Biochemist: A histidine on one helix of the target, a BolA protein from Tremellomycetes, sits among the nonpolar side chains of an 89-residue minibinder.

The target sequence is: MDVDKTTLSVEQRMDQKLRSSLEIHHLEFVDTSGNCGMSYAVTIVSPNFAKKITLQRHKLVNQILAEEIAQLHAFSQKTLTPEQWEKEKTK

The starting binder is: SLAKTAIELAEILLETIGLVGEFVNDPDKIFIIFIDKRRGKIEITFKNPEDAIRVFYDARTGELVVKRKSKKLRRLARETKKAVEEYLQ

In silico complex, binder last:
């Protein structure tokens, strides 16, 4: 049975939409509103970004999450390939 | 809605970055959409550690300001303002 969408938080809905639209290698949400659930910074790591420049990645994510972004006070995103993520982790 | 406008302004900024060809492909870039629904204000930010461009729009007054951190983004800021003005018209 599908989870009842009316009981999901904005974070849970973003998680669900991203995983249904992209192959997710790593996905991290940071509440930037002091735990009020109104603002998020999201790091998205997906092999689907490999053939896309950052511009195209951000456009895609904005379209996937349009409804959720509309409910937030602020939304920021960082979009990486698994290769870029591994390099960032070794810094 | 204000949120739809914010997303469209974000799309315009991203498209203009692609057309101007500066600031285009840096994995450290962060893209931020900020919406003050109570005041009817939108702020779109595209930045990396070295530089930034910001779009401020007041939906109640129609005021539009595009700021850039460094002068090398001057053309991008000008072209972004033109593109947003065309959309809003």

How do they meet?

Structural biologist: Every structure and binding outcome here comes from computation, not measurement. That histidine, target H58, touches binder L14, F31 and F46. The binder's first helix lies along the target's helical face, and its first strand pairs with the backbone of target H73, F75 and Q77.

Biochemist: Is it true that A3Y+V24N+F34K in the binder would leave predicted binding unaffected?

Structural biologist: No, predicted binding drops. Originally, binder A3 rests on target A70, V24 grazes target I53, T54 and L55, and F34 lies against target H73 and A74. The mutant has no reliable placement, so contacts cannot show which replacement matters. The starting design remains the current lead.

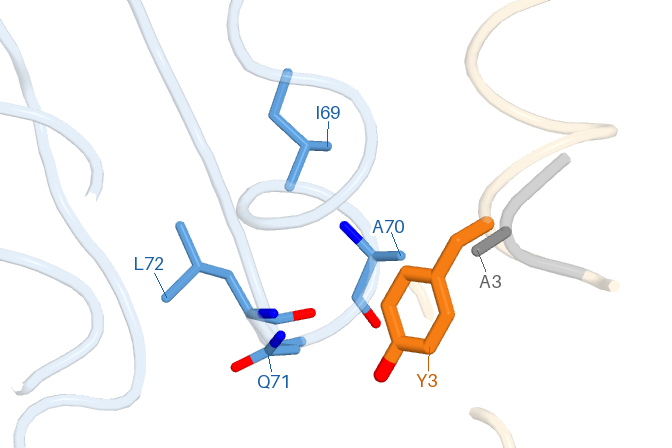
A3Y, overlaid on the earlier pose near target I69, A70, Q71 and L72, with the old side chain gray, the new one orange and target residues blue. Each close-up shows one of several predicted models, with close polar atoms joined by dashes; the text counts only contacts that most of the models share.

Biochemist: What does K29L+F31L do to affinity?

Structural biologist: It raises predicted affinity greatly, and this mutant becomes the current lead. Binder position 29 still touches target T54. L31 keeps target H58 and the backbone bond to Q77 but gives up N62. Binder I7, P27 and F46 gain contacts with target I69, Q84 and L55, respectively, while F34 loses target A74. The smaller leucine at 31 may let the surfaces settle together, though neither replacement can take sole credit.

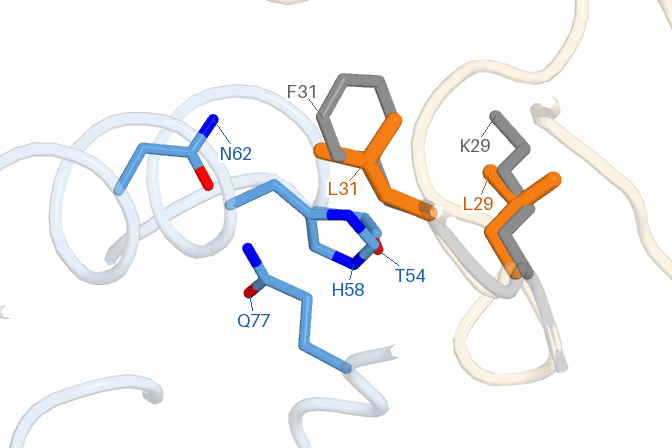
K29L+F31L with target T54, H58, N62 and Q77.

Biochemist: Comment on whether F46N favours or disfavours binding.

Structural biologist: It strongly disfavours modelled binding. F46, on the binder's second strand, touches target L55 and H58, whereas asparagine makes no lasting contact. Binder K37 also loses its hydrogen bond to target A70, although L29 and F34 gain some packing. A polar amide probably suits these nonpolar surroundings poorly.

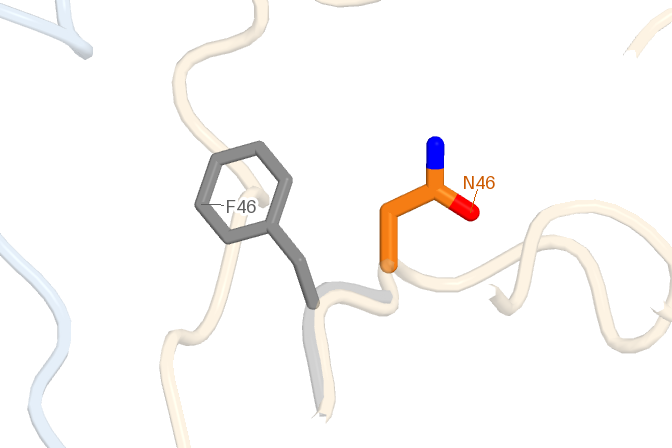
F46N, with the old binder overlaid on the new pose and no target residue near enough to draw.

Biochemist: Would I17A leave binding unaffected?

Structural biologist: No, predicted binding rises, and I17A joins the current lead. On the binder's first helix, alanine still touches target L55. Binder V24 and N25 gain hydrogen bonds to target T54, while F46 loses target H58. Trimming the side chain plausibly lets the neighbouring loop approach more closely.

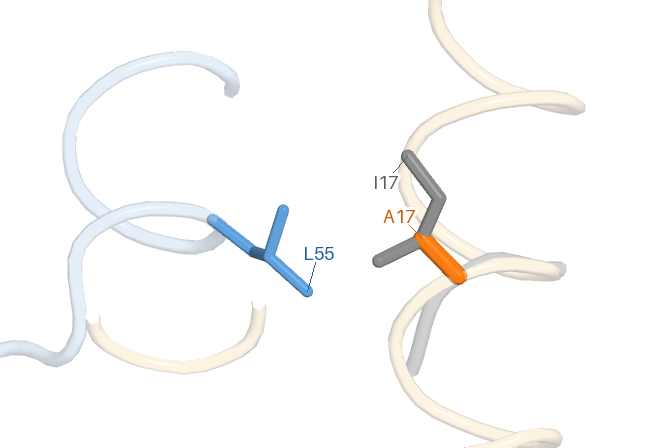
I17A beside target L55.

Biochemist: What happens to affinity with F34D+I35V+K37H?

Structural biologist: Computed affinity falls sharply. Binder position 34 moves from target H73 to S76, and the backbone at 35 pairs with target F75 instead of H73. Binder position 37 trades its bond to target A70 for pairing with H73, and I7 loses target A66. This suggests that the strand slips by two residues, with no single replacement identifiable as the cause.

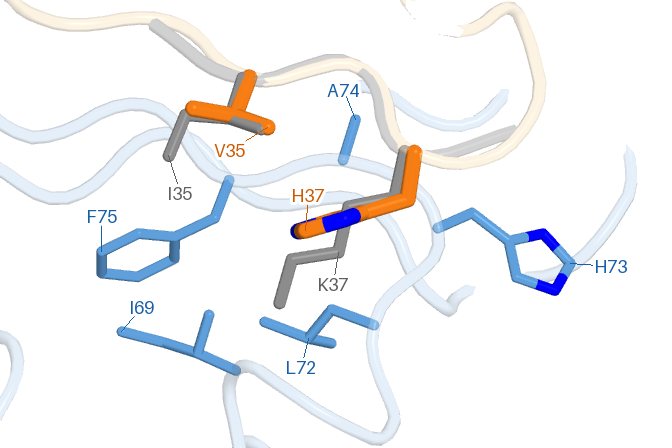
I35V+K37H with target I69, L72, H73, A74 and F75, the old binder overlaid on the new pose.

Biochemist: Does I7V+L29K+I33E favour or disfavour binding?

Structural biologist: It heavily disfavours predicted binding. In the current lead, binder I7 and I33 both meet target I69, and L29 meets target T54. No dependable complex emerges for the mutant. Burying glutamate against an isoleucine could be costly, but the other replacements may contribute.

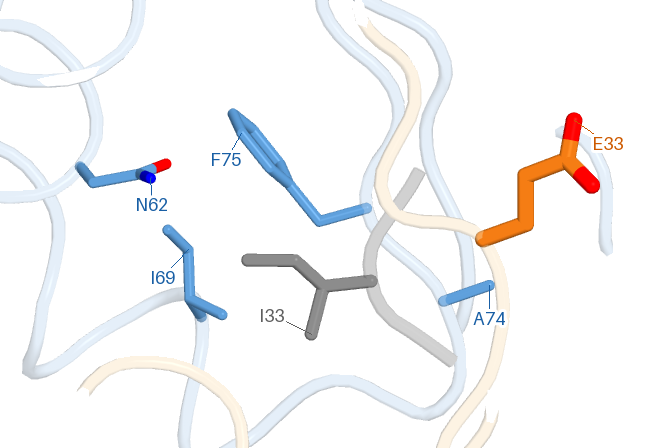
I33E, overlaid on the earlier pose, with target N62, I69, A74 and F75.

Biochemist: Is it true that I7F+E15S+N25Q would leave binding unaffected?

Structural biologist: Yes, predicted binding is essentially unaffected, so the current lead stays. Binder F7 keeps target A66 and I69 and adds N62 and A70. S15 makes a hydrogen bond to target K59 in place of a salt bridge, which binder E11 now supplies. Q25 keeps target I53 but loses the hydrogen bonds to T54. Gains and losses may cancel.

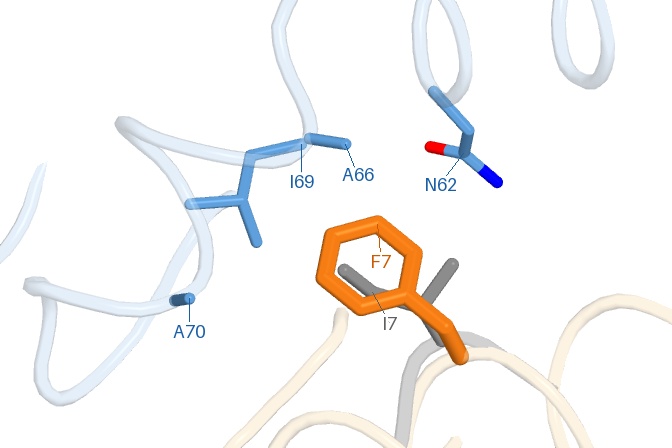
I7F with target N62, A66, I69 and A70.

Biochemist: What does F34R+I35M do to affinity?

Structural biologist: It greatly reduces expected affinity. Both binder positions leave target H73: R34 lies against target S76, and M35 pairs with and touches target F75. The binder sits differently, apparently with its strand in a shifted register.

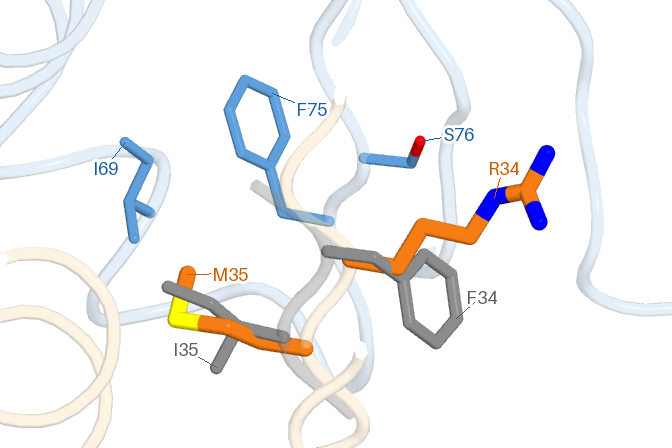
F34R+I35M with target I69, F75 and S76, the old binder overlaid on the new pose.

Biochemist: Comment on whether L31W favours or disfavours binding.

Structural biologist: It strongly disfavours computed binding. Tryptophan retains leucine's contacts with target H58 and Q77 and adds N62, but binder A17 loses target L55 and P27 loses target Q84. The bulky ring probably props the surfaces apart, so an extra local contact comes at a cost elsewhere.

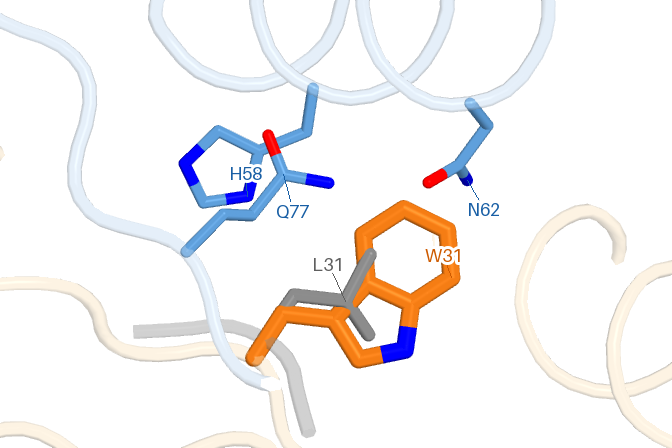
L31W with target H58, N62 and Q77.

Biochemist: Would binding be unaffected by G18Y?

Structural biologist: Yes, it is predicted to stay about the same. G18, on the binder's first helix, only brushes target L55, while tyrosine reaches target I53. There seems to be room for the ring without any clear benefit, and it is not carried forward.

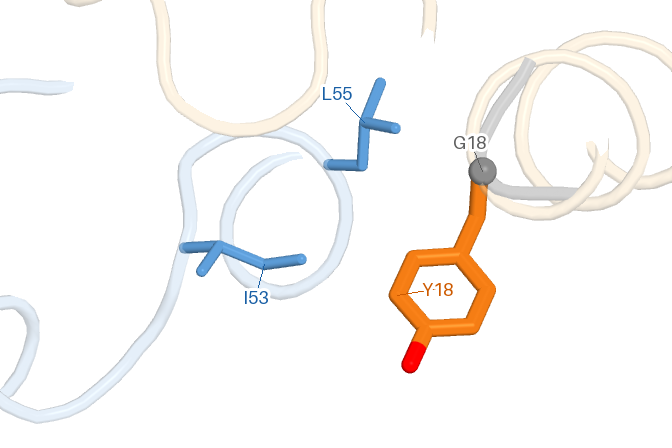
G18Y with target I53 and L55.

Biochemist: How does V24K+N25K+I30S affect affinity?

Structural biologist: It lowers modelled affinity substantially. Both new lysines touch target I53, but binder position 24 loses its backbone bond to target L55, and 25 loses its hydrogen bonds to target T54. S30 scarcely reaches target K78, where I30 packs. Extra positive charge near target K52 and R57 may also hurt, though these effects cannot be separated.

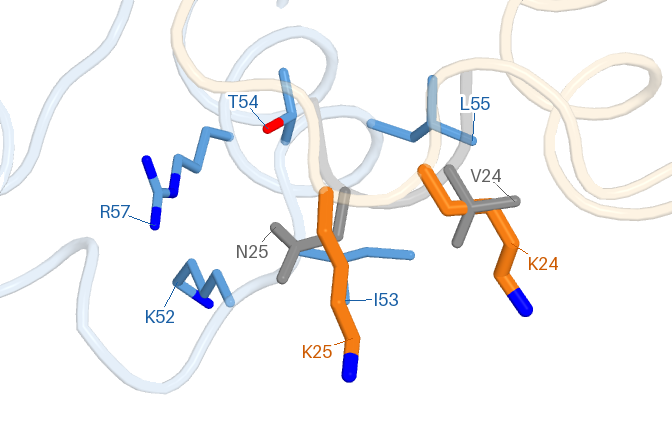
V24K+N25K with target K52, I53, T54, L55 and R57.

Biochemist: Does E11D+E79A favour or disfavour binding?

Structural biologist: It does neither in the prediction, and the current lead stays. Binder position 11 exchanges packing against target K59 for a hydrogen bond to target N62, perhaps an even trade. Position 79, on the binder's second helix, has no persistent target contact either way.

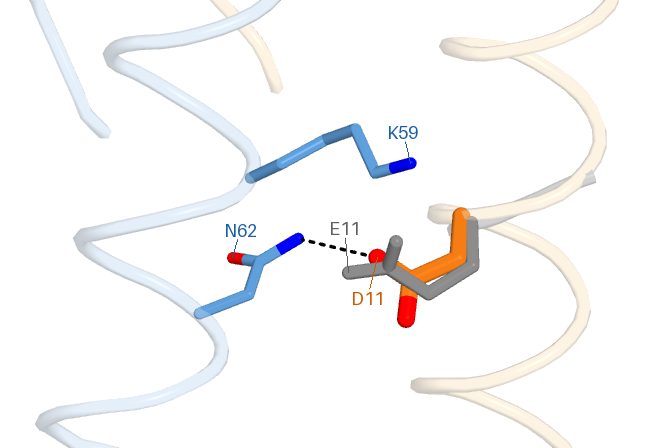
E11D with target K59 and N62.

Biochemist: Is it true that A17E+F34I would leave binding unaffected?

Structural biologist: No, predicted binding drops steeply. In the current lead, binder A17 meets target L55 and F34 meets target H73, but the mutant cannot be placed with confidence. A larger, charged side chain beside that leucine is a plausible problem, as is losing the aromatic ring.

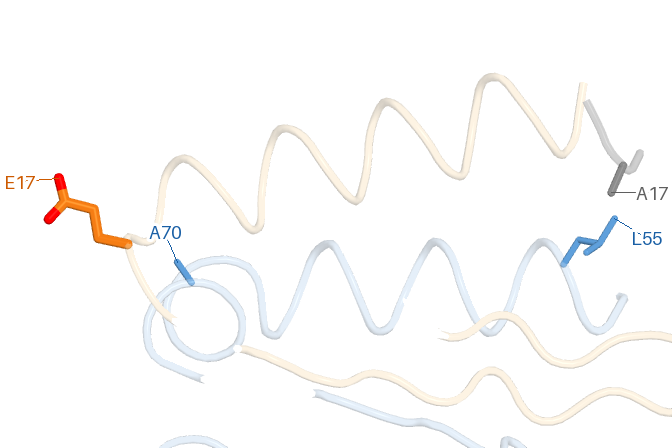
A17E, overlaid on the earlier pose, with target L55 and A70.

Biochemist: What does I35E do to affinity?

Structural biologist: It leaves computed affinity about where it is, and is not kept. Glutamate makes the same hydrogen bonds to target H73 as isoleucine. These use the binder's backbone, which probably explains why such a different side chain is tolerated.

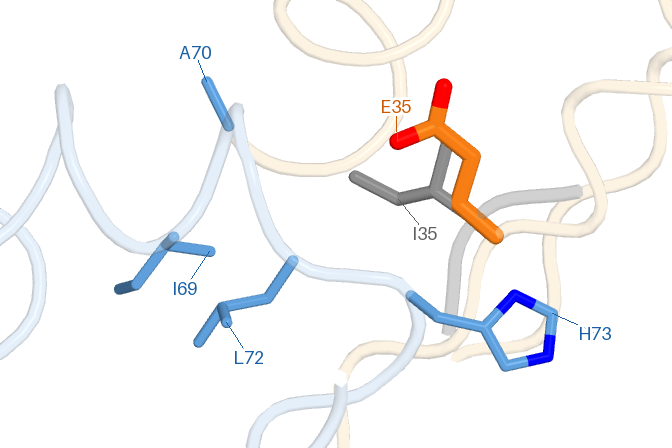
I35E with target I69, A70, L72 and H73.

Biochemist: Comment on whether V24P+F34R+I35M favours or disfavours binding.

Structural biologist: It strongly disfavours predicted binding. Proline, which lacks a backbone NH, loses the bonds that binder V24 makes to target T54 and L55. The pose changes, with R34 and M35 again leaving target H73 for S76 and F75. F34R+I35M fares very poorly without proline, so proline's own cost is unclear.

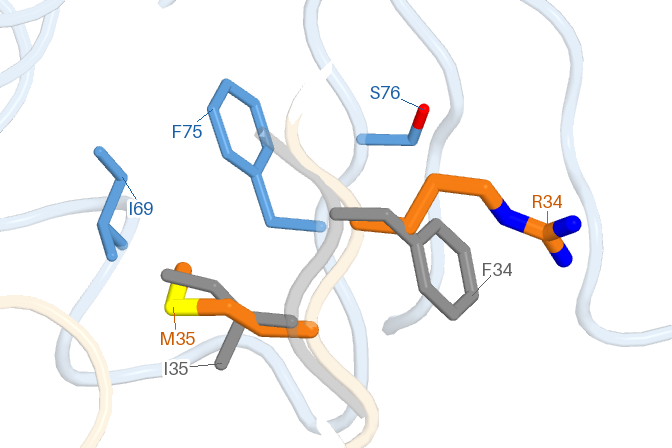
F34R+I35M in this mutant, with target I69, F75 and S76 and the old binder overlaid on the new pose.

Biochemist: Would E11N+E15D+F46L leave binding unaffected?

Structural biologist: No, modelled binding rises, and this mutant becomes the current lead. Binder N11 keeps target K59 and adds a hydrogen bond to N62, while D15 preserves the salt bridge to target K59 and also packs against it. L46 only skims target L55 and H58 but stays nonpolar. Binder V24 gains target I53, and F34 loses target H73. The shorter polar side chains may fit better around target K59, though no replacement is isolated.

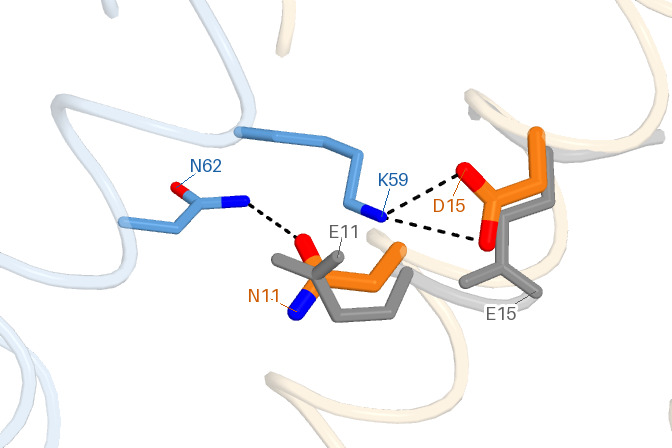
E11N+E15D with target K59 and N62.

Biochemist: Which design ranks best overall?

Structural biologist: The one carrying E11N+E15D+I17A+K29L+F31L+F46L. It has a confidently modelled interface and is predicted to bind far better than the start.

Its sequence is: SLAKTAIELANILLDTAGLVGEFVNDPDLILIIFIDKRRGKIEITLKNPEDAIRVFYDARTGELVVKRKSKKLRRLARETKKAVEEYLQ

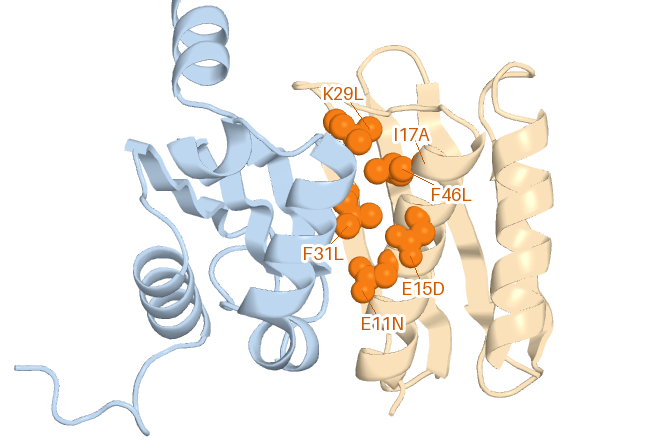
The whole final complex, with the target pale blue, the binder pale orange and side chains that differ from the start as orange spheres.

Biochemist: What does this target want from a binder?

Structural biologist: The predictions favour a strand held in register, with binder positions 31, 33 and 35 pairing with target Q77, F75 and H73. Position 35 accepts glutamate, but F34 seems worth keeping: every mutant replacing it ranks lower, although each has other replacements too.

They also favour nonpolar side chains of modest size around target T54, L55 and H58, as at binder L14, A17, L29 and L31, with leucine or phenylalanine at 46. Binder I7 and I33 cover target I69. Polar groups belong where they have partners: binder N25 with target T54, N11 with target N62, and an acid at 15 with target K59.

The clearest things to avoid in the binder are tryptophan at 31 and asparagine at 46. Less certainly, because the replacements come in combinations, the predictions also argue against charge at 17 or 33 and against disturbing the loop's hydrogen bonds to target T54.